# Designing a minibinder against a Gordonia sortase family protein

The starting design is a helical minibinder of 72 residues, modelled against a sortase family protein from Gordonia. Every structure and outcome here is a computer prediction, not a laboratory measurement.

Target sequence: MATEAAAPVELTARGGRAHVDPVATDAGGALIPPTSVARLGWWVDSALPGSGRGTVVITGHIDDSTQGTGFAARFAGMRPGERVTVTTAGGGPVDYRITRVDETDKASGEGSGGLPVAELNRQDGVETLALVTCGGPFIGPPLGYRDNIIAWATRA

Starting binder sequence: MSVSFIEFLEYLAEEMARSGSLDDAGLERVYRRYRERFGGMSLEEFKLHVRSILIFDPDIYRYLMEKAARRR

This is the structural model for those sequences.
């Protein structure tokens, strides 16, 4: 049966499971993941899992001083070939396989801090999953965490 | 773009401290003031870059919001 494209509701990876909430940019233009570090956020303007096209963007907090380690801390350790399953509101699993994990030092980047702006915003081409969080050492303002981490996956 | 990321953030922080926002008018002011540093990037490319940073980097978003709060 063909997978029906729909909003994600849950992500399973690395022996764990996290609820996925829809997230939109706020009035200031920021995409804020859910407050709970145990949850993930799907950027509502990104592609739908199962659509067959575009980049599906799911983000999460790597940690929080009160709550501890977040689900997104798993993203840095993912390796090519690992499976990630997204359960959608349509009920079907959409399976992905990790292709690479990029960790980019914000301080060494150009004006985007090393963020792959075009790829994260892509609405066409091969359906791709981007799992986004921060990483590396915490170095304080203005960067906070030194690095951006993106685990990339394609349909399995 | 020939500007370092830290310098780029300083330009945005300056505008946040001055006006309290990075709306289209604010971004246009930053772009005009420093456009020779942006290596031929168009205004629309510049806006996309800033918006993407704010979307995907909550640490930087928080930093810039702190600059806005301190103007009070």
């Amino acid at each position: 049966m063909a997978t029906e494209a729909a909003a994600p509701v849950e992500l399973t990876a690395r022996g764990g499971r996290a609820h996925v909430d829809p997230v939109a940019t706020d009035a200031g233009g920021a995409l804020i993941p859910p407050t709970s570090v145990a949850r993930l956020g799907w950027w509502v303007d990104s592609a739908l899992p199962g659509s067959g096209r575009g980049t599906v963007v799911i983000t999460g907090h790597i940690d929080d001083s009160t709550q501890g380690t977040g689900f997104a801390a798993r993203f840095a350790g993912m390796r090519p070939g690992e499976r990630v399953t997204v359960t959608t509101a349509g009920g079907g699993p959409v399976d992905y396989r990790i292709t690479r994990v990029d960790e980019t030092d914000k301080a060494s980047g150009e004006g985007s801090g090393g963020l792959p702006v075009a790829e994260l915003n892509r609405q066409d081409g091969v359906e791709t999953l981007a799992l986004v969080t921060c990483g590396g050492p915490f170095i304080g303002p203005p960067l906070g965490y030194r690095d951006n981490i993106i685990a990339w996956a394609t349909r399995a | 773009m020939s500007v370092s990321f830290i310098e780029f953030l300083e330009y945005l922080a300056e505008e946040m401290a001055r006006s309290g926002s990075l709306d289209d008018a604010g971004l246009e002011r930053v772009y005009r003031r420093y456009r020779e540093r942006f290596g031929g990037m168009s205004l629309e490319e510049f806006k996309l870059h800033v918006r993407s940073i704010l979307i995907f980097d909550p640490d930087i978003y928080r930093y810039l919001m702190e600059k806005a709060a301190r103007r009070r």

The binder's first helix lays Phe5 and Phe8 against the target loop around Gly111. Its third helix sets Ile55 and Phe56 on a hydrophobic patch that includes target Trp43, and binder Asp57 and Asp59 both form salt bridges with target Lys106. Each variant carries mutations in the binder and is compared with the parent, the best design so far.

## Ile53→Lys and Leu54→Phe

Q: Ile53 rests on target Ser112, while Leu54 grazes the target loop from Gly28 to Leu31. What do Ile53→Lys and Leu54→Phe do?

A: Predicted affinity falls, and the variant cannot be placed reliably. A new charge or a bulkier ring may fit poorly, but their effects cannot be separated.

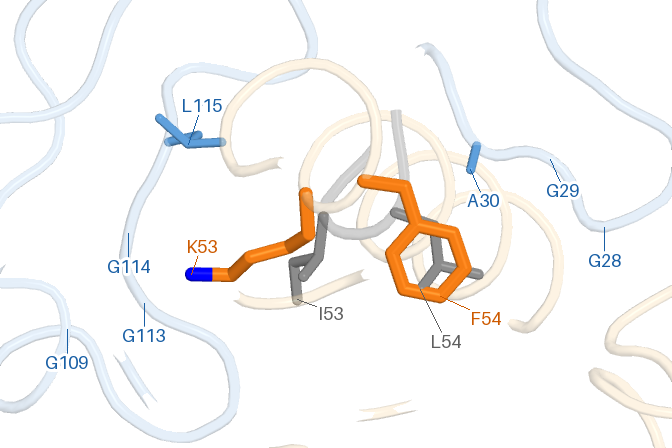
Ile53→Lys and Leu54→Phe near target Gly28, Gly29, Gly113 and Leu115, with old side chains gray, new ones orange and target residues blue. Throughout, dashed lines are the polar contacts of just the one model drawn; the discussion ignores those that don't recur across predictions.

## Phe8→Met and Ser52→Asp

Q: Phe8 lies on target Gly111, and Ser52 touches target Val117 and hydrogen-bonds to Asn121. How do Phe8→Met and Ser52→Asp fare?

A: The calculation disfavors them and yields no trustworthy complex. Losing a flat ring or placing a charge beside valine could each be costly.

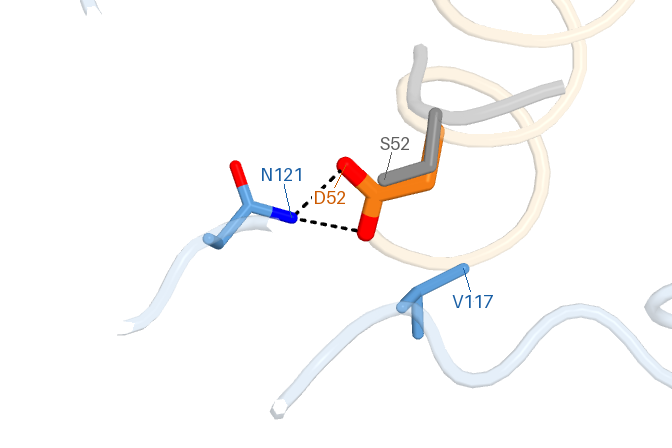
Ser52→Asp with target Val117 and Asn121.

## Asp23→Gly and Pro58→His

Q: Neither Asp23, in a loop, nor Pro58, in the fourth helix, has a lasting target contact. What follows from Asp23→Gly and Pro58→His?

A: Predicted binding is improved, and this becomes the parent. Gly23 makes a backbone hydrogen bond with target Gly28, perhaps helped by glycine's flexibility. His58 lies along target Thr59, Gly60 and His61, hydrogen-bonding to the threonine and histidine. Either new foothold could explain the gain.

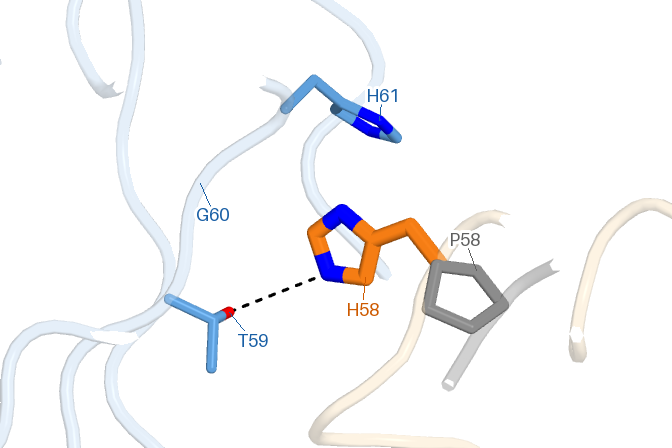
Pro58→His with target Thr59, Gly60 and His61.

## Phe5→Tyr and Leu9→Ile

Q: Phe5 sits among target Lys106, Gly111 to Gly113 and Leu143, and Leu9 meets target Pro142. What about Phe5→Tyr with Leu9→Ile?

A: This variant comes out ahead in the prediction and is carried forward. Tyr5 keeps the same neighbors, while Ile9 eases away from target Pro142 and binder Ile6 gains that contact. These small shifts do not clearly explain the result.

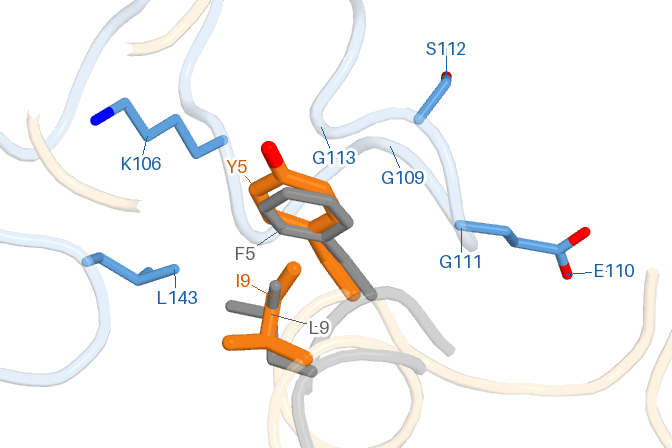
Phe5→Tyr and Leu9→Ile with target Lys106, Gly111, Ser112 and Leu143.

## Gly23→Ser and Asp24→Tyr

Q: Gly23 has its backbone bond to target Gly28, and Asp24 brushes target Ala27. What happens with Gly23→Ser and Asp24→Tyr?

A: Predicted affinity falls sharply. Ser23 touches target Gly28 without the hydrogen bond, and Tyr24 hardly reaches it. A side chain at position 23 may hinder the backbone's approach, though the tyrosine could also contribute.

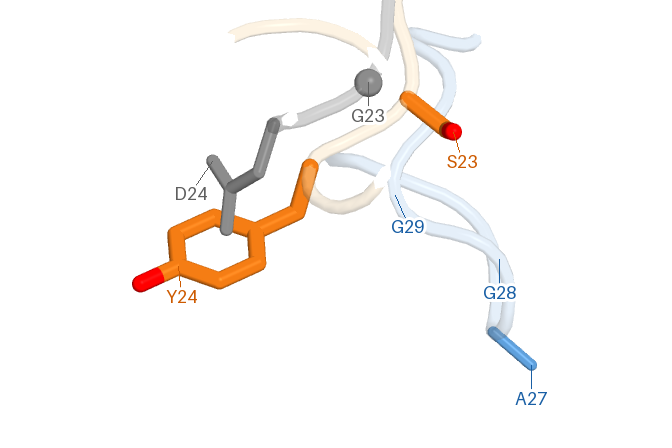
Gly23→Ser and Asp24→Tyr with target Ala27, Gly28 and Gly29.

## Phe8→Ser

Q: Phe8, in the first helix, covers target Gly111. What is the effect of Phe8→Ser?

A: Predicted binding is greatly reduced, with no dependable placement. Glycine leaves backbone exposed for a flat ring to lie on, which serine cannot replace. The ring may also support the binder's fold.

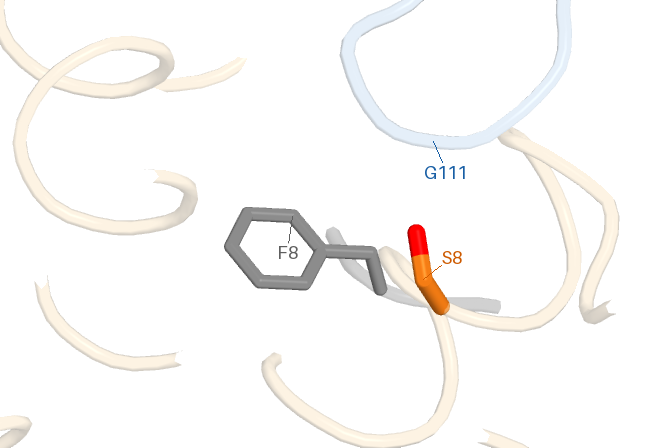
Phe8→Ser with target Gly111.

## Ile60→Val

Q: Ile60, in the fourth helix, leans on target Leu143. How does Ile60→Val compare?

A: It is favored by the calculation and becomes the parent. Val60 only skims target Pro142, but binder His58 gains contacts with target Thr59 and Gly60, including a hydrogen bond to Thr59. The shorter side chain may let this helix settle better.

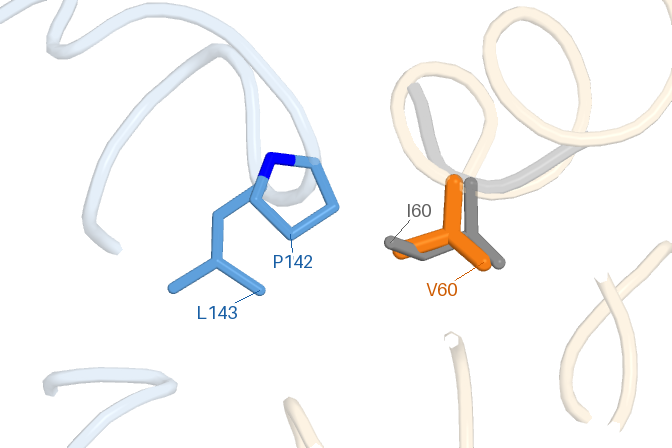
Ile60→Val with target Pro142 and Leu143.

## Asp57→Thr

Q: Asp57, between the third and fourth helices, pairs with target Lys106. What does Asp57→Thr do?

A: It is expected to reduce affinity greatly, and the binder's position becomes uncertain. Neutral threonine cannot form the salt bridge, which is the likely cause.

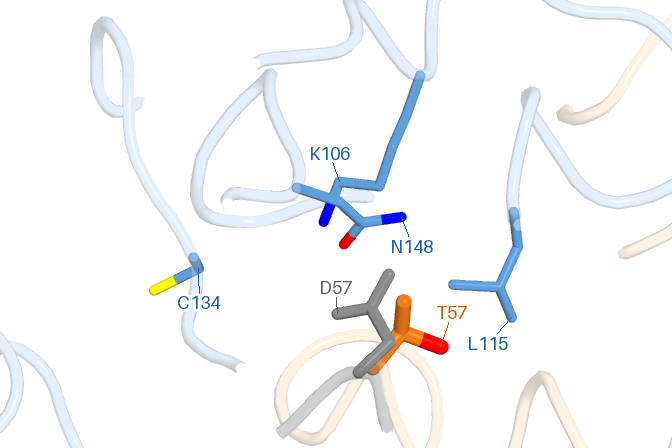
Asp57→Thr with target Lys106, Leu115, Cys134 and Asn148.

## Ser4→Val and Asp57→Glu

Q: Ser4 lightly touches target Glu110 and Gly111, and Asp57 bridges to target Lys106. How do Ser4→Val and Asp57→Glu perform?

A: They come out far behind in the prediction. The binder shifts, with Val4 against target Gly111. Glu57 touches target Lys106 and hydrogen-bonds to Asn148, but the salt bridge is gone. Length may matter as well as charge, although Val4 could share the blame.

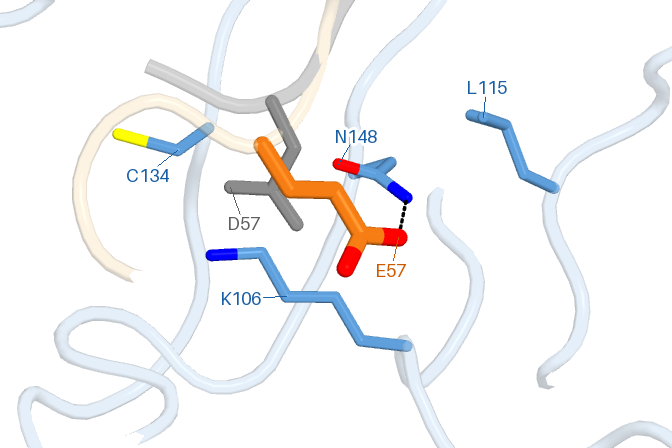
Asp57→Glu with target Lys106, Leu115, Cys134 and Asn148.

## Ile55→His and Phe56→Leu

Q: Ile55 contacts target Ala24, Thr25, Leu31 and Trp43, while Phe56 nestles among target Trp43, Val57, Leu115 and Leu120. What comes of Ile55→His and Phe56→Leu?

A: Predicted affinity rises, making this the parent. His55 keeps most of the packing and adds a hydrogen bond to target Thr25. Leu56 trades target Val57 for Val132. Histidine may suit the patch's partly polar rim and leucine its greasy interior, but neither is tested alone.

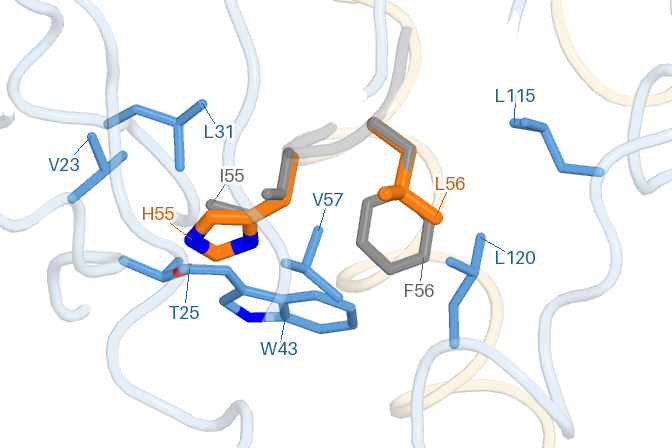
Ile55→His and Phe56→Leu with target Thr25, Leu31, Trp43, Leu115 and Leu120.

## Leu22→Phe and Leu56→Asn

Q: Leu22 makes a backbone hydrogen bond with target Gly28, and Leu56 contacts target Trp43, Leu115, Leu120 and Val132. What do Leu22→Phe and Leu56→Asn bring?

A: Predicted binding is reduced. Phe22 preserves the backbone bond, whereas Asn56 retains only target Leu115. A polar amide is probably a poor match for this pocket.

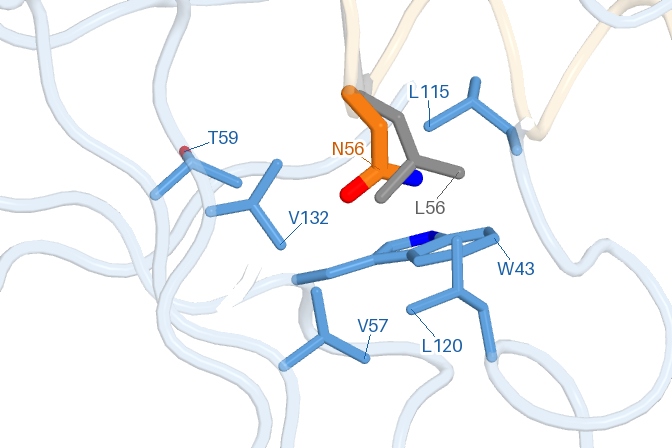
Leu56→Asn with target Trp43, Leu115, Leu120 and Val132.

## Tyr5→Phe and Gly23→Asp

Q: Tyr5 lies between target Lys106, Leu143 and the Gly111 loop, and Gly23 bonds to target Gly28. What happens with Tyr5→Phe and Gly23→Asp?

A: The pair is disfavored by the calculation. Phe5 keeps its packing and adds a backbone bond to target Glu110. However, binder Asp23 and Ser21 both lack the parent's hydrogen bonds to target Gly28, suggesting that the loop is at least partly responsible.

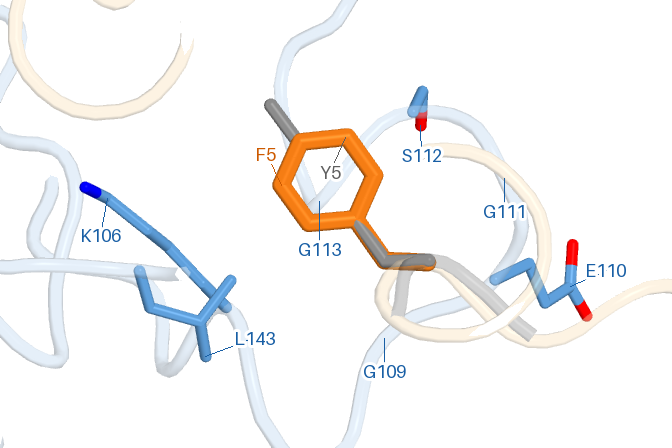
Tyr5→Phe with target Lys106, Glu110, Gly111 and Leu143.

## Leu22→Tyr and Asp57→Thr

Q: Leu22 bonds to the backbone of target Gly28, and Asp57 pairs with target Lys106. How do Leu22→Tyr and Asp57→Thr fare together?

A: Predicted affinity drops steeply. Tyr22 just reaches target Gly29, and Thr57 grazes target Leu115 and Asn148. Both polar links disappear, though the earlier Asp57→Thr variant suggests that losing the salt bridge is enough.

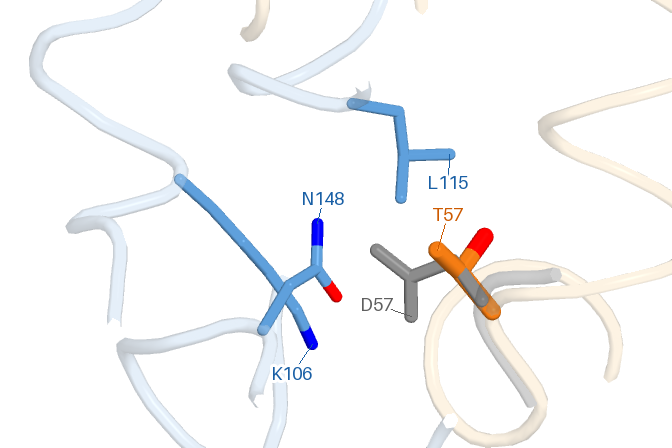
Asp57→Thr with target Lys106, Leu115 and Asn148.

## Leu56→Asp

Q: Leu56 occupies the pocket of target Trp43, Leu115, Leu120 and Val132. What does Leu56→Asp do?

A: The calculation strongly disfavors it and finds no convincing arrangement. A carboxylate here would probably have to shed water with no compensating charge.

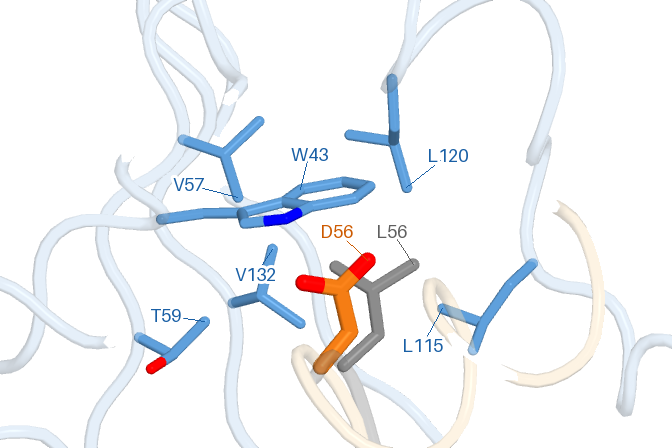
Leu56→Asp, laid onto the parent's pose, with target Trp43, Leu115, Leu120 and Val132.

## Ser52→Val and Asp57→Tyr

Q: Ser52 touches target Trp43 and Val117 and hydrogen-bonds to Asn121, while Asp57 pairs with target Lys106. What follows from Ser52→Val and Asp57→Tyr?

A: Predicted binding is much reduced, and the complex is not reliably modelled. Valine has no hydroxyl and tyrosine has no negative charge, so both interactions are presumably lost.

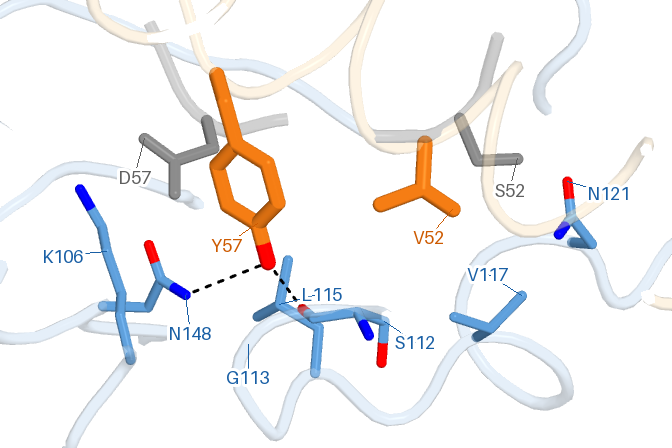
Ser52→Val and Asp57→Tyr with target Lys106, Val117, Asn121 and Asn148.

## Tyr5→Ile and Gly23→Thr

Q: Tyr5 spans target Lys106, Gly111 to Gly113 and Leu143, and Gly23 bonds to target Gly28. What about Tyr5→Ile with Gly23→Thr?

A: This variant lands far behind in the prediction. Ile5 gains target Ala107 but loses Lys106, Gly111 and Ser112, probably lacking a ring's reach. Thr23, like serine and aspartate, touches target Gly28 without the backbone bond.

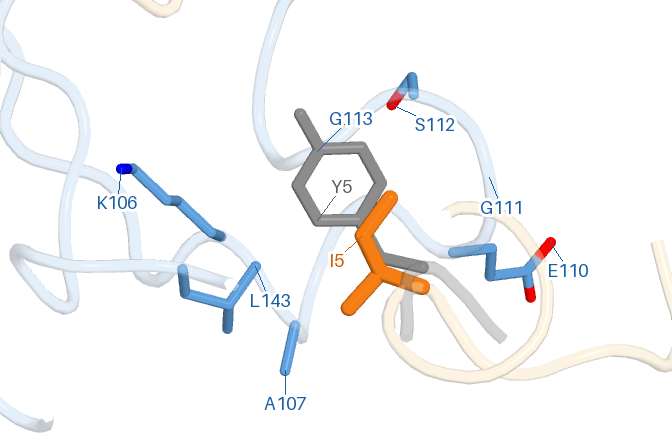
Tyr5→Ile with target Lys106, Ala107, Gly111, Ser112 and Leu143.

## Asp57→Trp and Val60→Ala

Q: Asp57 bridges to target Lys106, and Val60 skims target Pro142. How do Asp57→Trp and Val60→Ala compare?

A: They are expected to reduce affinity substantially. Trp57 contacts target Lys106, Leu115 and Leu143 and hydrogen-bonds to Asn148, while Ala60 makes a backbone bond with target Pro142. These gains apparently cannot offset losses that include the salt bridge and binder His58's hold on target Thr59.

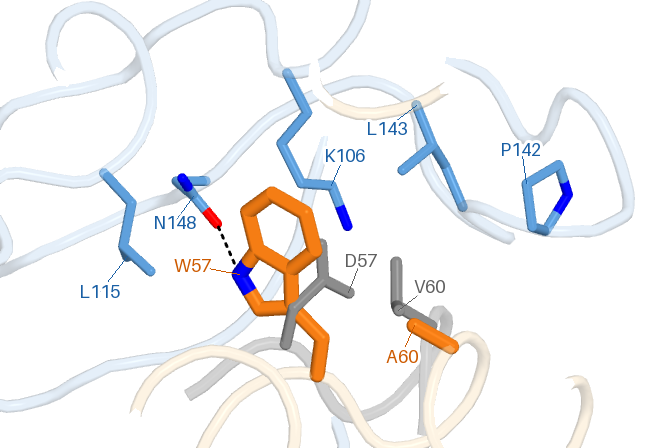
Asp57→Trp and Val60→Ala with target Lys106, Leu115, Pro142, Leu143 and Asn148.

## Tyr5→Phe and Ile9→Met

Q: Tyr5 rests on target Lys106, Leu143 and the Gly111 loop, and Ile9 brushes target Pro142 and Leu143. What do Tyr5→Phe and Ile9→Met do?

A: Predicted affinity falls a long way. Phe5 keeps the same neighbors, and Met9 meets target Pro142 as binder Ile6 leaves it. Binder Leu56 and His58 lose touch with target Val132 and Thr59, respectively. The contacts do not readily explain so large a drop.

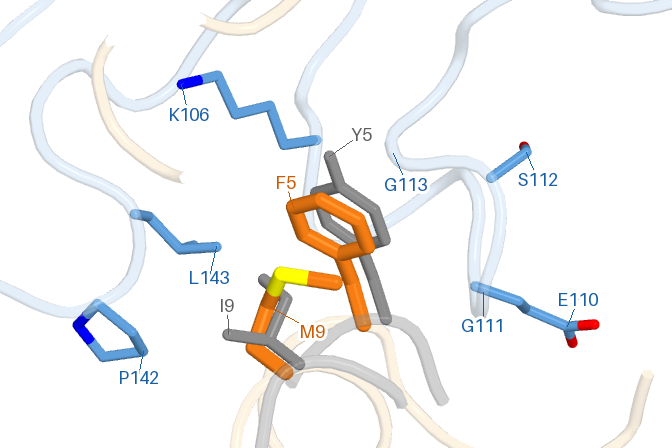
Tyr5→Phe and Ile9→Met with target Lys106, Gly111, Pro142 and Leu143.

## The final design

The best design carries Phe5→Tyr, Leu9→Ile, Asp23→Gly, Ile55→His, Phe56→Leu, Pro58→His and Ile60→Val. Its predicted binding is far better than the starting design's, and its interface is modelled with confidence.

Final binder sequence: MSVSYIEFIEYLAEEMARSGSLGDAGLERVYRRYRERFGGMSLEEFKLHVRSILHLDHDVYRYLMEKAARRR

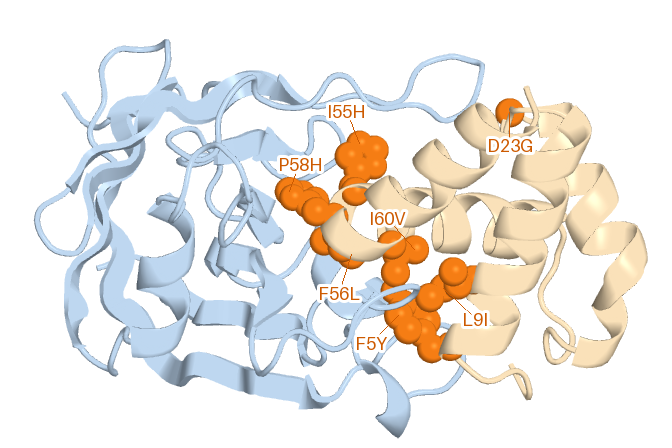
The final complex, with the target pale blue, the binder pale orange and side chains that differ from the start as orange spheres.

## What this target wants

The predictions favor aspartate at binder position 57, joining Asp59 against target Lys106, and a hydrophobic side chain such as leucine at 56, beside target Trp43 and Leu115. They favor aromatic rings along the target's Gly111 loop, tyrosine at 5 and phenylalanine at 8, and the smaller valine over isoleucine at 60.

On evidence from paired mutations, they also favor glycine at 23 for backbone bonding to target Gly28, serine at 52 for target Asn121, and histidines at 55 and 58 for target Thr25 and His61, respectively.

The calculations argue against polar or charged residues at 56, a side chain at 23, loss of either ring, and every tested replacement of Asp57, even those that add contacts.